# Reading a lysozyme's surface, one edit at a time

Some binding sites offer one greasy pocket and little else. This one is a patchwork: oily side chains beside arginines and a lysine, a few acids, and loops whose exposed backbone can hydrogen-bond. A binder has to bury hydrophobic surface here without leaving charges badly paired or polar groups unsatisfied.

The target is a phage lysozyme, from a family of enzymes that cut the bacterial cell wall. The binder is a small protein with one long helix followed by strands and loops. Every structure and every verdict below was computed, not measured at the bench, so whether any of these designs really binds is unknown.

Target sequence: MPRIDAASAGGRNALAFLDAIAFSEHTAVGLANSDDGYNVIVGGSPQRPTLFNSYQDHPRILVTIRDKNGAPRIVNGKPLQSTAAGRYQLLARYFDAYRPLLRLTDFSPRSQDLIALRQIREQGAMPDILAGRVSAAFAKCRNIWASLPGAGYGQHENTLDSLLDAYRRAGGVIAP

Starting binder: EEEDEEFKREYIKIMRLIIREYFFDYDVDLDSIKIKEKSNGLIEVELEIIDRKTKKKRKLTITMNREGDTNIKIKLS

Folding the sequences together gives this model.
Amino acid sequence: MPRIDAASAGGRNALAFLDAIAFSEHTAVGLANSDDGYNVIVGGSPQRPTLFNSYQDHPRILVTIRDKNGAPRIVNGKPLQSTAAGRYQLLARYFDAYRPLLRLTDFSPRSQDLIALRQIREQGAMPDILAGRVSAAFAKCRNIWASLPGAGYGQHENTLDSLLDAYRRAGGVIAP
Amino acid sequence: EEEDEEFKREYIKIMRLIIREYFFDYDVDLDSIKIKEKSNGLIEVELEIIDRKTKKKRKLTITMNREGDTNIKIKLS
């Protein structure tokens, strides 16, 4: 459940949309094994997520992405690395961009929610969310969150169904 | 069957991480994705990306071993 209130988010559909993104980024297991995703650093597993211990700042930890055997994944001769952290898996460089824009003082759950909502608004997806056009909203946000559907590969249809189910389970309304 | 679905899920996860980390300056045309399985066991994914600054279209090719080898090749053309 997002830590921002419904009124500040724009309504229950906005809260449900945030929950669907969190589900897509972490799975239900990963959310349950953490502070609802807010303290998760990239690179762990849903069963044993990598956690940080302070919301005072983005953790800014550059993690080497590893395969199932623990070997670094190598992209064109160099390790694949990421700073993604939190409920919506934000990069440190994007936190640095949004912090002054939104006048945030920390990386608290509420600050993470505010950044995600700003990113949603920047993609023009908030009107779709409020109107219950959720599939359109997910499509508009696919470049922000890599876990969202949007490719023409057959798996994407199944992924969209699971996201719509997560959105509905979170109390979101889908327009007819 | 289950092994193929797990590989596809892992592949998609890695591809999306690469796009997020290395191609953050690009818009991704996810409808342009073409997947080709090579005879040597490599999986090749091609997609179009658009440089946000210049609006130029580029082709991104990501190649990964089906057996889950650590080496991933990226080509931008």

In the starting model, the binder's helix did much of the work. Its E10 paired with the target's R73, its R20 with the target's E25, and its I18 and Y22 covered the target's V75 and L80. Each variant below was built on the best design so far.

## 1. I12F, L30F and D69N

The predicted call for I12F, L30F and D69N together was that binding went up, and all three were carried forward. I12, on the helix, had rested on the target's Y153; F12 covered G152 as well. In a loop, L30 had touched R142, while F30 also reached N143 and G150. D69, another loop residue, had only grazed R73, and N69 made no steady contact. The larger aromatic surfaces probably helped, though the trio can't be separated.

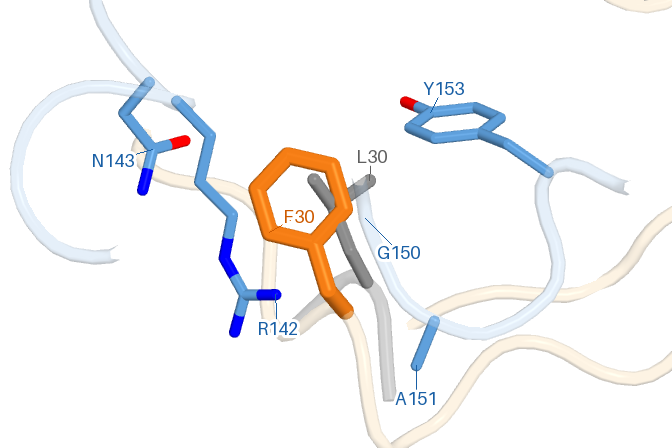
Close-up of L30F, with the old side chain in gray, the new one in orange, and the target's R142, N143, G150, A151 and Y153 in blue. Here and below, any dashes link polar atoms that lie close in one sampled model; the text follows the consensus of the predictions, so the two can differ.

## 2. L17F, I19K and D27N

With L17F, I19K and D27N introduced, the binder became a tighter one by prediction, and this trio was kept too. On the helix, L17 had brushed I65 and L80; F17 packed firmly against both, plus V42. I19 had touched nothing steadily, whereas the side chain of K19 hydrogen-bonded to the backbone of N143. At the start of the first strand, residue 27 lay against N143 before and after. Some contacts were lost, including I18's with V75 and L80. A plausible reason for the net gain is more buried aromatic surface plus a new polar contact, but no single edit can claim it.

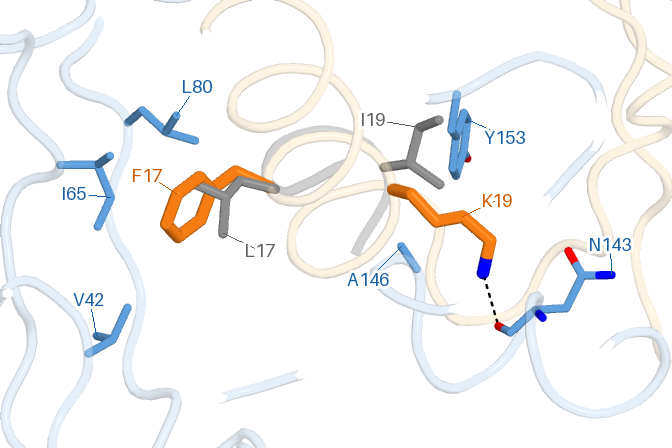
Close-up of L17F and I19K with the target's V42, I65, L80, N143, A146 and Y153.

## 3. R52T, G68Y and N71S

Against the best design so far, R52T, G68Y and N71S together likely lost on binding, so none was kept. All three sit in binder loops. The R52 side chain had hydrogen-bonded to the backbone of the target's N143, and the shorter T52 made no steady contact. G68 had used its own backbone to hydrogen-bond to R73, a link missing with Y68. Residue 71 merely grazed I74 either way. The two lost hydrogen bonds may explain the drop.

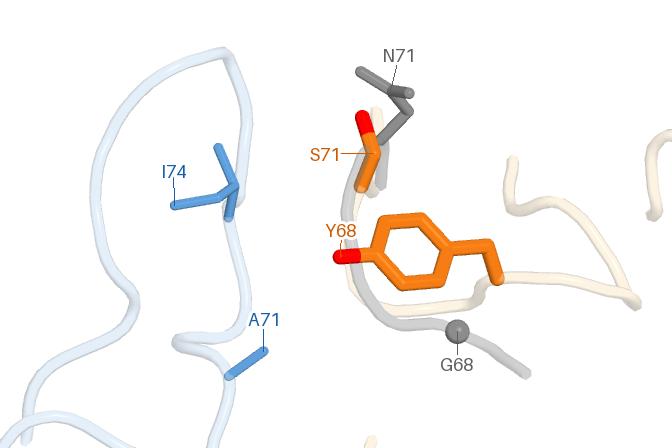
Close-up of G68Y and N71S with the target's A71 and I74, the old binder laid onto the new pose.

## 4. F12T, R20E and F30V

Scored against the best design so far, the variant with F12T, R20E and F30V was predicted to be worse, and it was set aside. F12 had packed on S147, but T12 scarcely met the target. F30 had covered R142, N143 and A151; V30 kept only R142. On the helix, R20 had formed a salt bridge with the target's E25. E20 could not, since both are acids, although it still packed on L91. Lost aromatic surface and a reversed charge both look costly, but their shares are unknown.

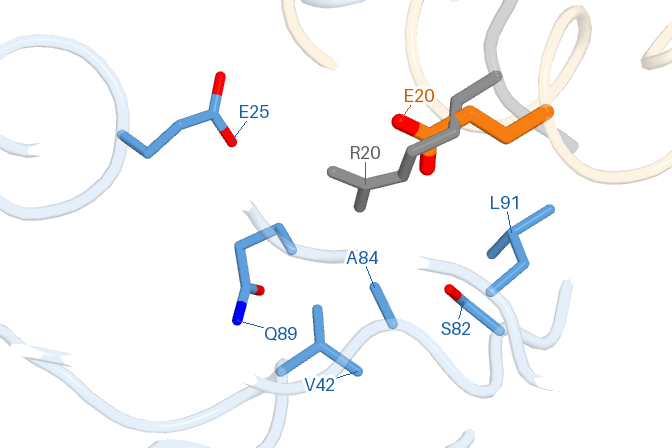
Close-up of R20E with the target's E25, V42, S82, A84, Q89 and L91.

## 5. K8R, F17N and E21D

The call for K8R, F17N and E21D was flat: predicted binding stayed about the same, and the best design stood. K8, near the start of the helix, had little contact to lose. N17 kept L80 but gave up V42 and I65. D21 held its hydrogen bond to S82 while losing its packing on L80 and L91. Elsewhere, R20 lost its salt bridge with E25, and the binder's D25 gained one with the target's R93. That new charge pair may have offset some losses, but the contacts don't fully account for a tie.

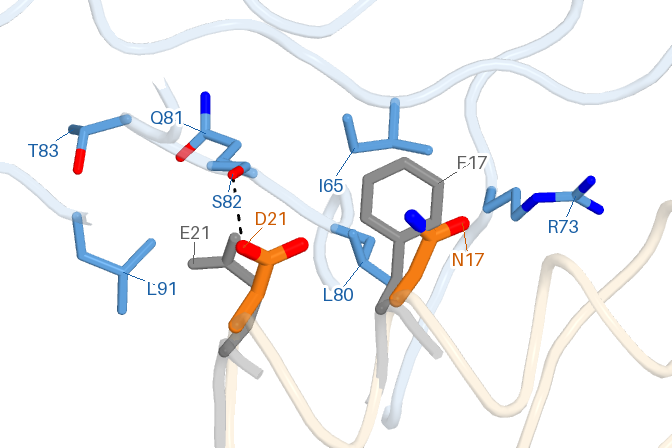
Close-up of F17N and E21D with the target's I65, R73, L80, Q81, S82, T83 and L91.

## 6. R52L, N69D and I74M

Once R52L, N69D and I74M were introduced, the binder became a much weaker one by prediction, and the edits were dropped. L52 lost the hydrogen bond that R52 had made to the backbone of N143, as expected of a side chain with no polar group. N69 had rested on the target's D67, and D69 did not; two acids there would tend to repel. M74, on the last strand, kept the contacts of I74: packing on V75 and a backbone hydrogen bond to N76. These local changes seem small for so large a drop.

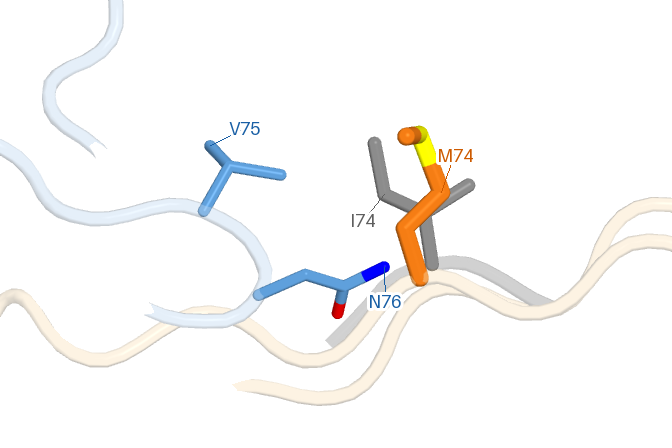
Close-up of I74M with the target's V75 and N76.

## 7. R20I, V28L and N71M

Compared with the best design so far, R20I, V28L and N71M together likely lost on binding, and by a wide margin; the best design was unchanged. I20 still packed on L91 but could not pair with E25, having no charge. L28, on the first strand, kept its backbone hydrogen bond to N143, and residue 71 again only grazed I74. The missing salt bridge is the clearest local suspect, though the other two edits may have contributed.

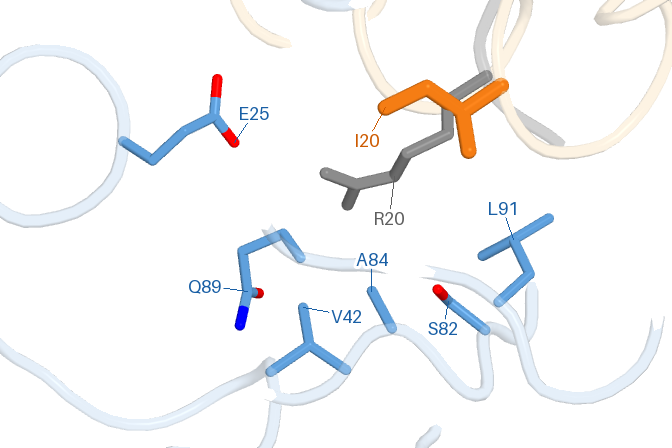
Close-up of R20I with the target's E25, V42, S82, A84, Q89 and L91.

## 8. E21D

Set against the best design so far, the variant with E21D alone was predicted to be equivalent, and E21 stayed. Both side chains are acids, and both hydrogen-bonded to S82 on the target. The shorter D21 lost its packing on L80 and L91, and nearby R20 lost its salt bridge with E25 while gaining contact with A84. Keeping the acid and its S82 bond may have been enough to hold the prediction level.

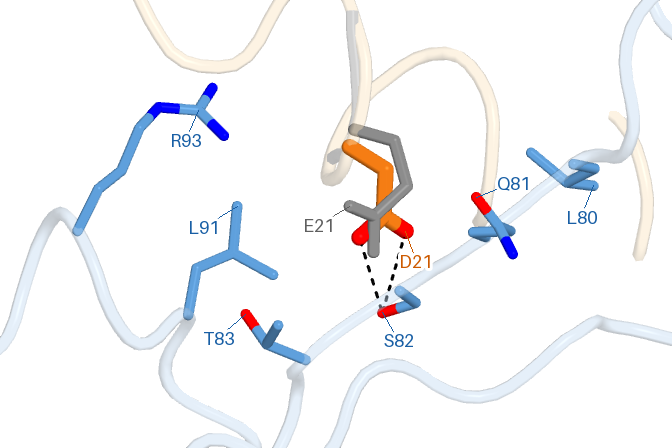
Close-up of E21D with the target's L80, Q81, S82, T83, L91 and R93.

## 9. F30L

Here the call for F30L, tested alone, was that predicted binding went down, so F30 remained. F30 had packed on R142, N143 and A151. L30 held on to R142 and touched G150, but lost the other two. Since nothing else was edited, the drop belongs to this position: leucine is oily too, but it is smaller and lacks the flat aromatic ring, which probably matters here.

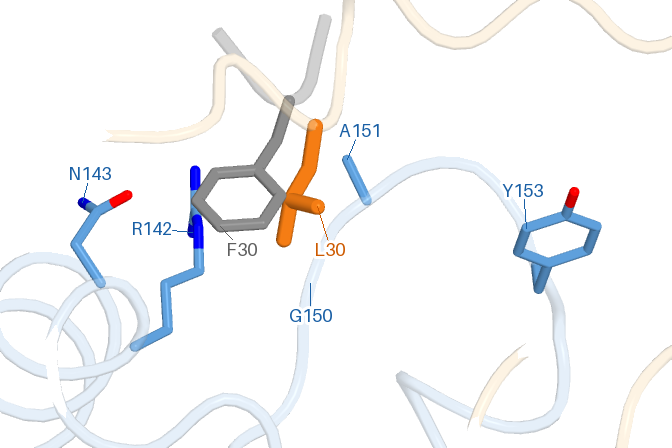
Close-up of F30L with the target's R142, N143, G150, A151 and Y153.

## 10. Y22M, I35Q and I72F

With Y22M, I35Q and I72F in place, the binder became far weaker by prediction, and none was carried forward. Y22, on the helix, had covered V75 and L80; M22 kept only V75. F72, in a loop, held the backbone hydrogen bonds of I72 to I74 and N76 and added packing on R73. I35, on the second strand, touched no target residue before or after its change to glutamine. The interface shows only a modest loss, so it doesn't explain the size of the fall.

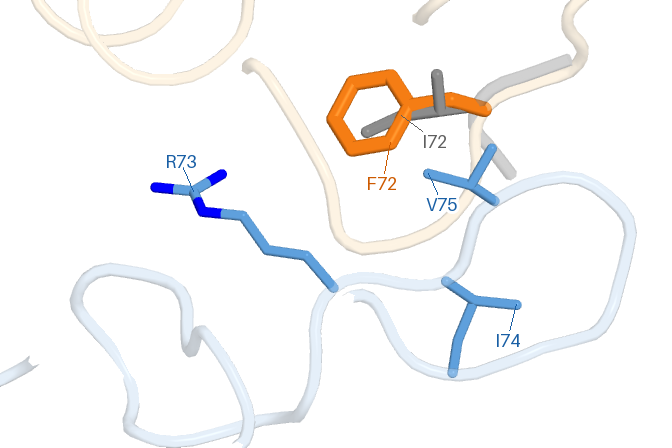
Close-up of I72F with the target's R73, I74 and V75.

## 11. T70A

Against the best design so far, T70A likely won on binding, and A70 was carried forward. Residue 70, in a loop, only grazed the target's I74 with either side chain. The visible change was next door, where the N71 side chain now hydrogen-bonded to the backbone of N76 and G77. The smaller, nonpolar alanine may have made that easier, but this is an inference from a single model.

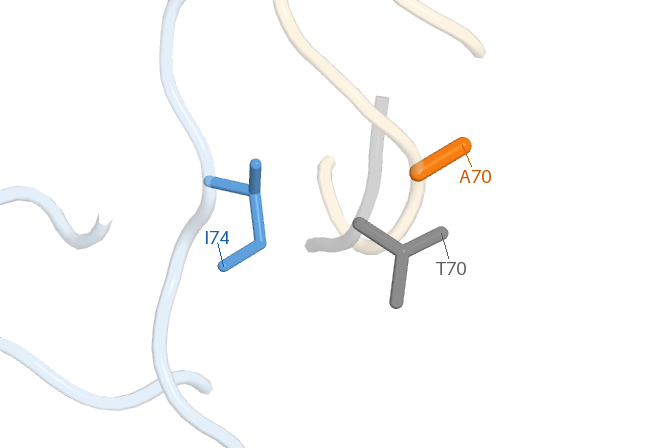
Close-up of T70A with the target's I74.

## 12. F12Y, R52Y and N71F

Measured by prediction against the new best, F12Y, R52Y and N71F together came out far worse, and the best design held. Y12 kept Y153 and gained contacts with G154, Q155 and H156, including a side-chain hydrogen bond to the backbone of Q155. Y52, however, lost the bond from R52 to the backbone of N143, and F71 lost those from N71 to N76 and G77. Phenylalanine has no polar group to replace them. The lost loop hydrogen bonds may have outweighed the new contacts around Y12.

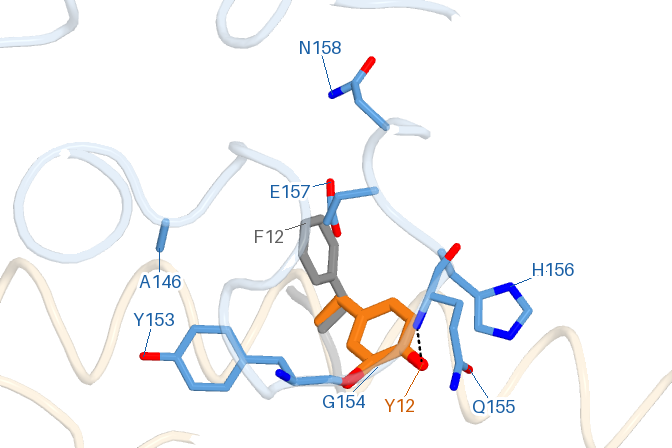
Close-up of F12Y with the target's A146, Y153, G154, Q155, H156, E157 and N158.

## 13. K8M, Y11F and R20K

The call for K8M, Y11F and R20K was flat, with predicted binding about equal, so the existing residues stayed. M8 found Q155, where K8 had made no steady contact. F11 lost the packing of Y11 on Y153. K20 kept both the salt bridge with E25 and the contact with L91, and its side chain hydrogen-bonded to the backbone of Q89. Retaining the positive charge at position 20 plausibly helped this variant hold level.

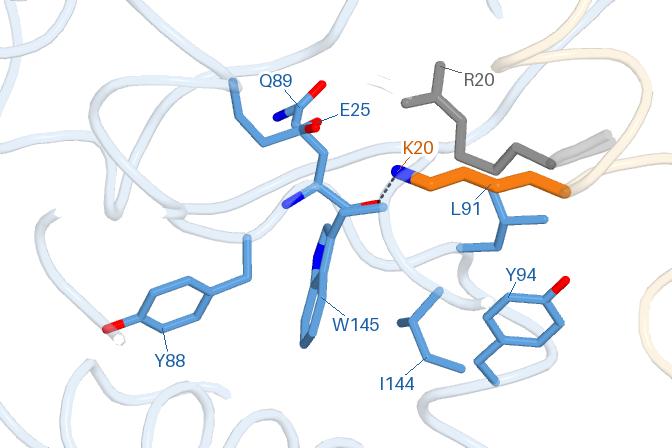
Close-up of R20K with the target's E25, Y88, Q89, L91, Y94, I144 and W145.

## 14. E21D, G68E and A70G

Once E21D, G68E and A70G were combined, the binder became a much weaker one by prediction, and all three were rejected. D21 now only grazed Q81 and R93, without its bond to S82. E68 lacked the backbone hydrogen bond that G68 had made to R73, and G70 no longer touched the target. E21D alone had been neutral in an earlier background, so suspicion leans toward the loop edits or the combination.

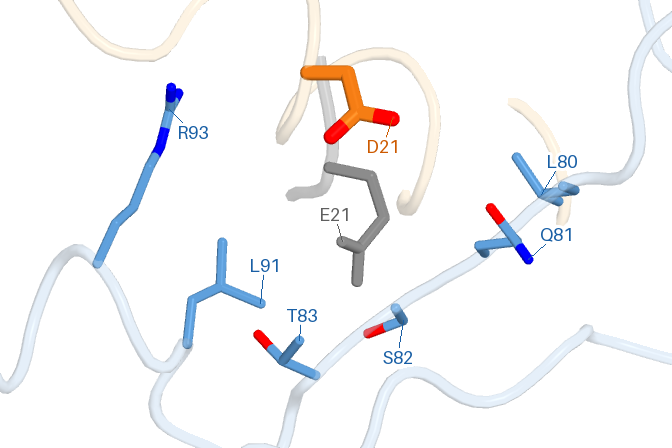
Close-up of E21D, from the variant that also carried G68E and A70G, with the target's L80, Q81, S82, T83, L91 and R93.

## 15. K8N, N27L and N71Q

Relative to the best design so far, K8N, N27L and N71Q together likely lost on binding by a large margin, and none was kept. The binder also shifted on the target, so side-by-side comparisons are less certain. N8 gained contact with Y153, but L27 lost N143, and Q71 lost I74 and the hydrogen bonds to N76 and G77. Glutamine is polar like asparagine but longer, and that extra length may not have suited this spot.

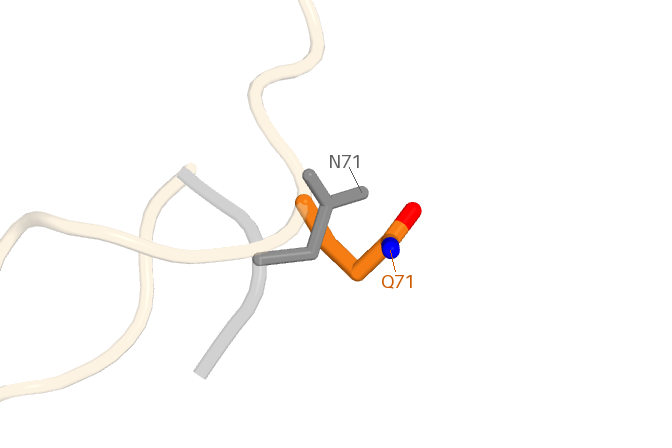
Close-up of N71Q, the old binder laid onto the new pose, with no target residue near enough to be drawn.

## The best design

The best design overall was the one reached with T70A. It also carries I12F, L30F, D69N, L17F, I19K and D27N, and is predicted to bind far better than the start.

Final binder: EEEDEEFKREYFKIMRFIKREYFFDYNVDFDSIKIKEKSNGLIEVELEIIDRKTKKKRKLTITMNREGNANIKIKLS

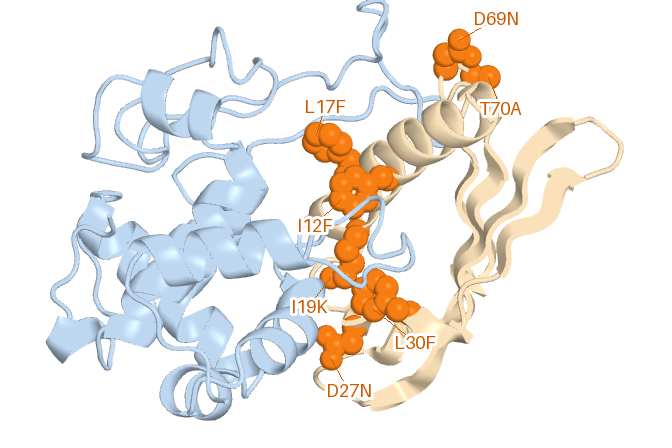
The whole final complex, with the target in pale blue, the binder in pale orange, and side chains that differ from the start as orange spheres.

## What this target wants from a binder

The predictions favor an aromatic side chain at binder position 30, facing R142, N143 and A151. This is the best-supported lesson, because F30L lost on its own. F12 and F17 arrived in winning groups, but the evidence for them is softer: F17N sat in a variant that tied.

At position 20, they favor a positive charge opposite the target's E25. Lysine appeared in a tie, while glutamate and isoleucine appeared only in losing groups. At position 21, either acid can serve, though aspartate fared badly in one combination.

The loops call for polar precision. R52 and N71 reach the target's backbone with their side chains, and every replacement tried at either position fell in a losing group. G68 is best left as glycine, and a small alanine suits position 70. K19 and N27, both beside N143, are sensible to keep, though neither was tested alone.

What to avoid, then, is an acid facing E25, a trimmed side chain at position 30, and oily substitutes for R52 or N71. Most of these edits were tested in groups, so apart from F30L, E21D and T70A, treat them as leads rather than rules.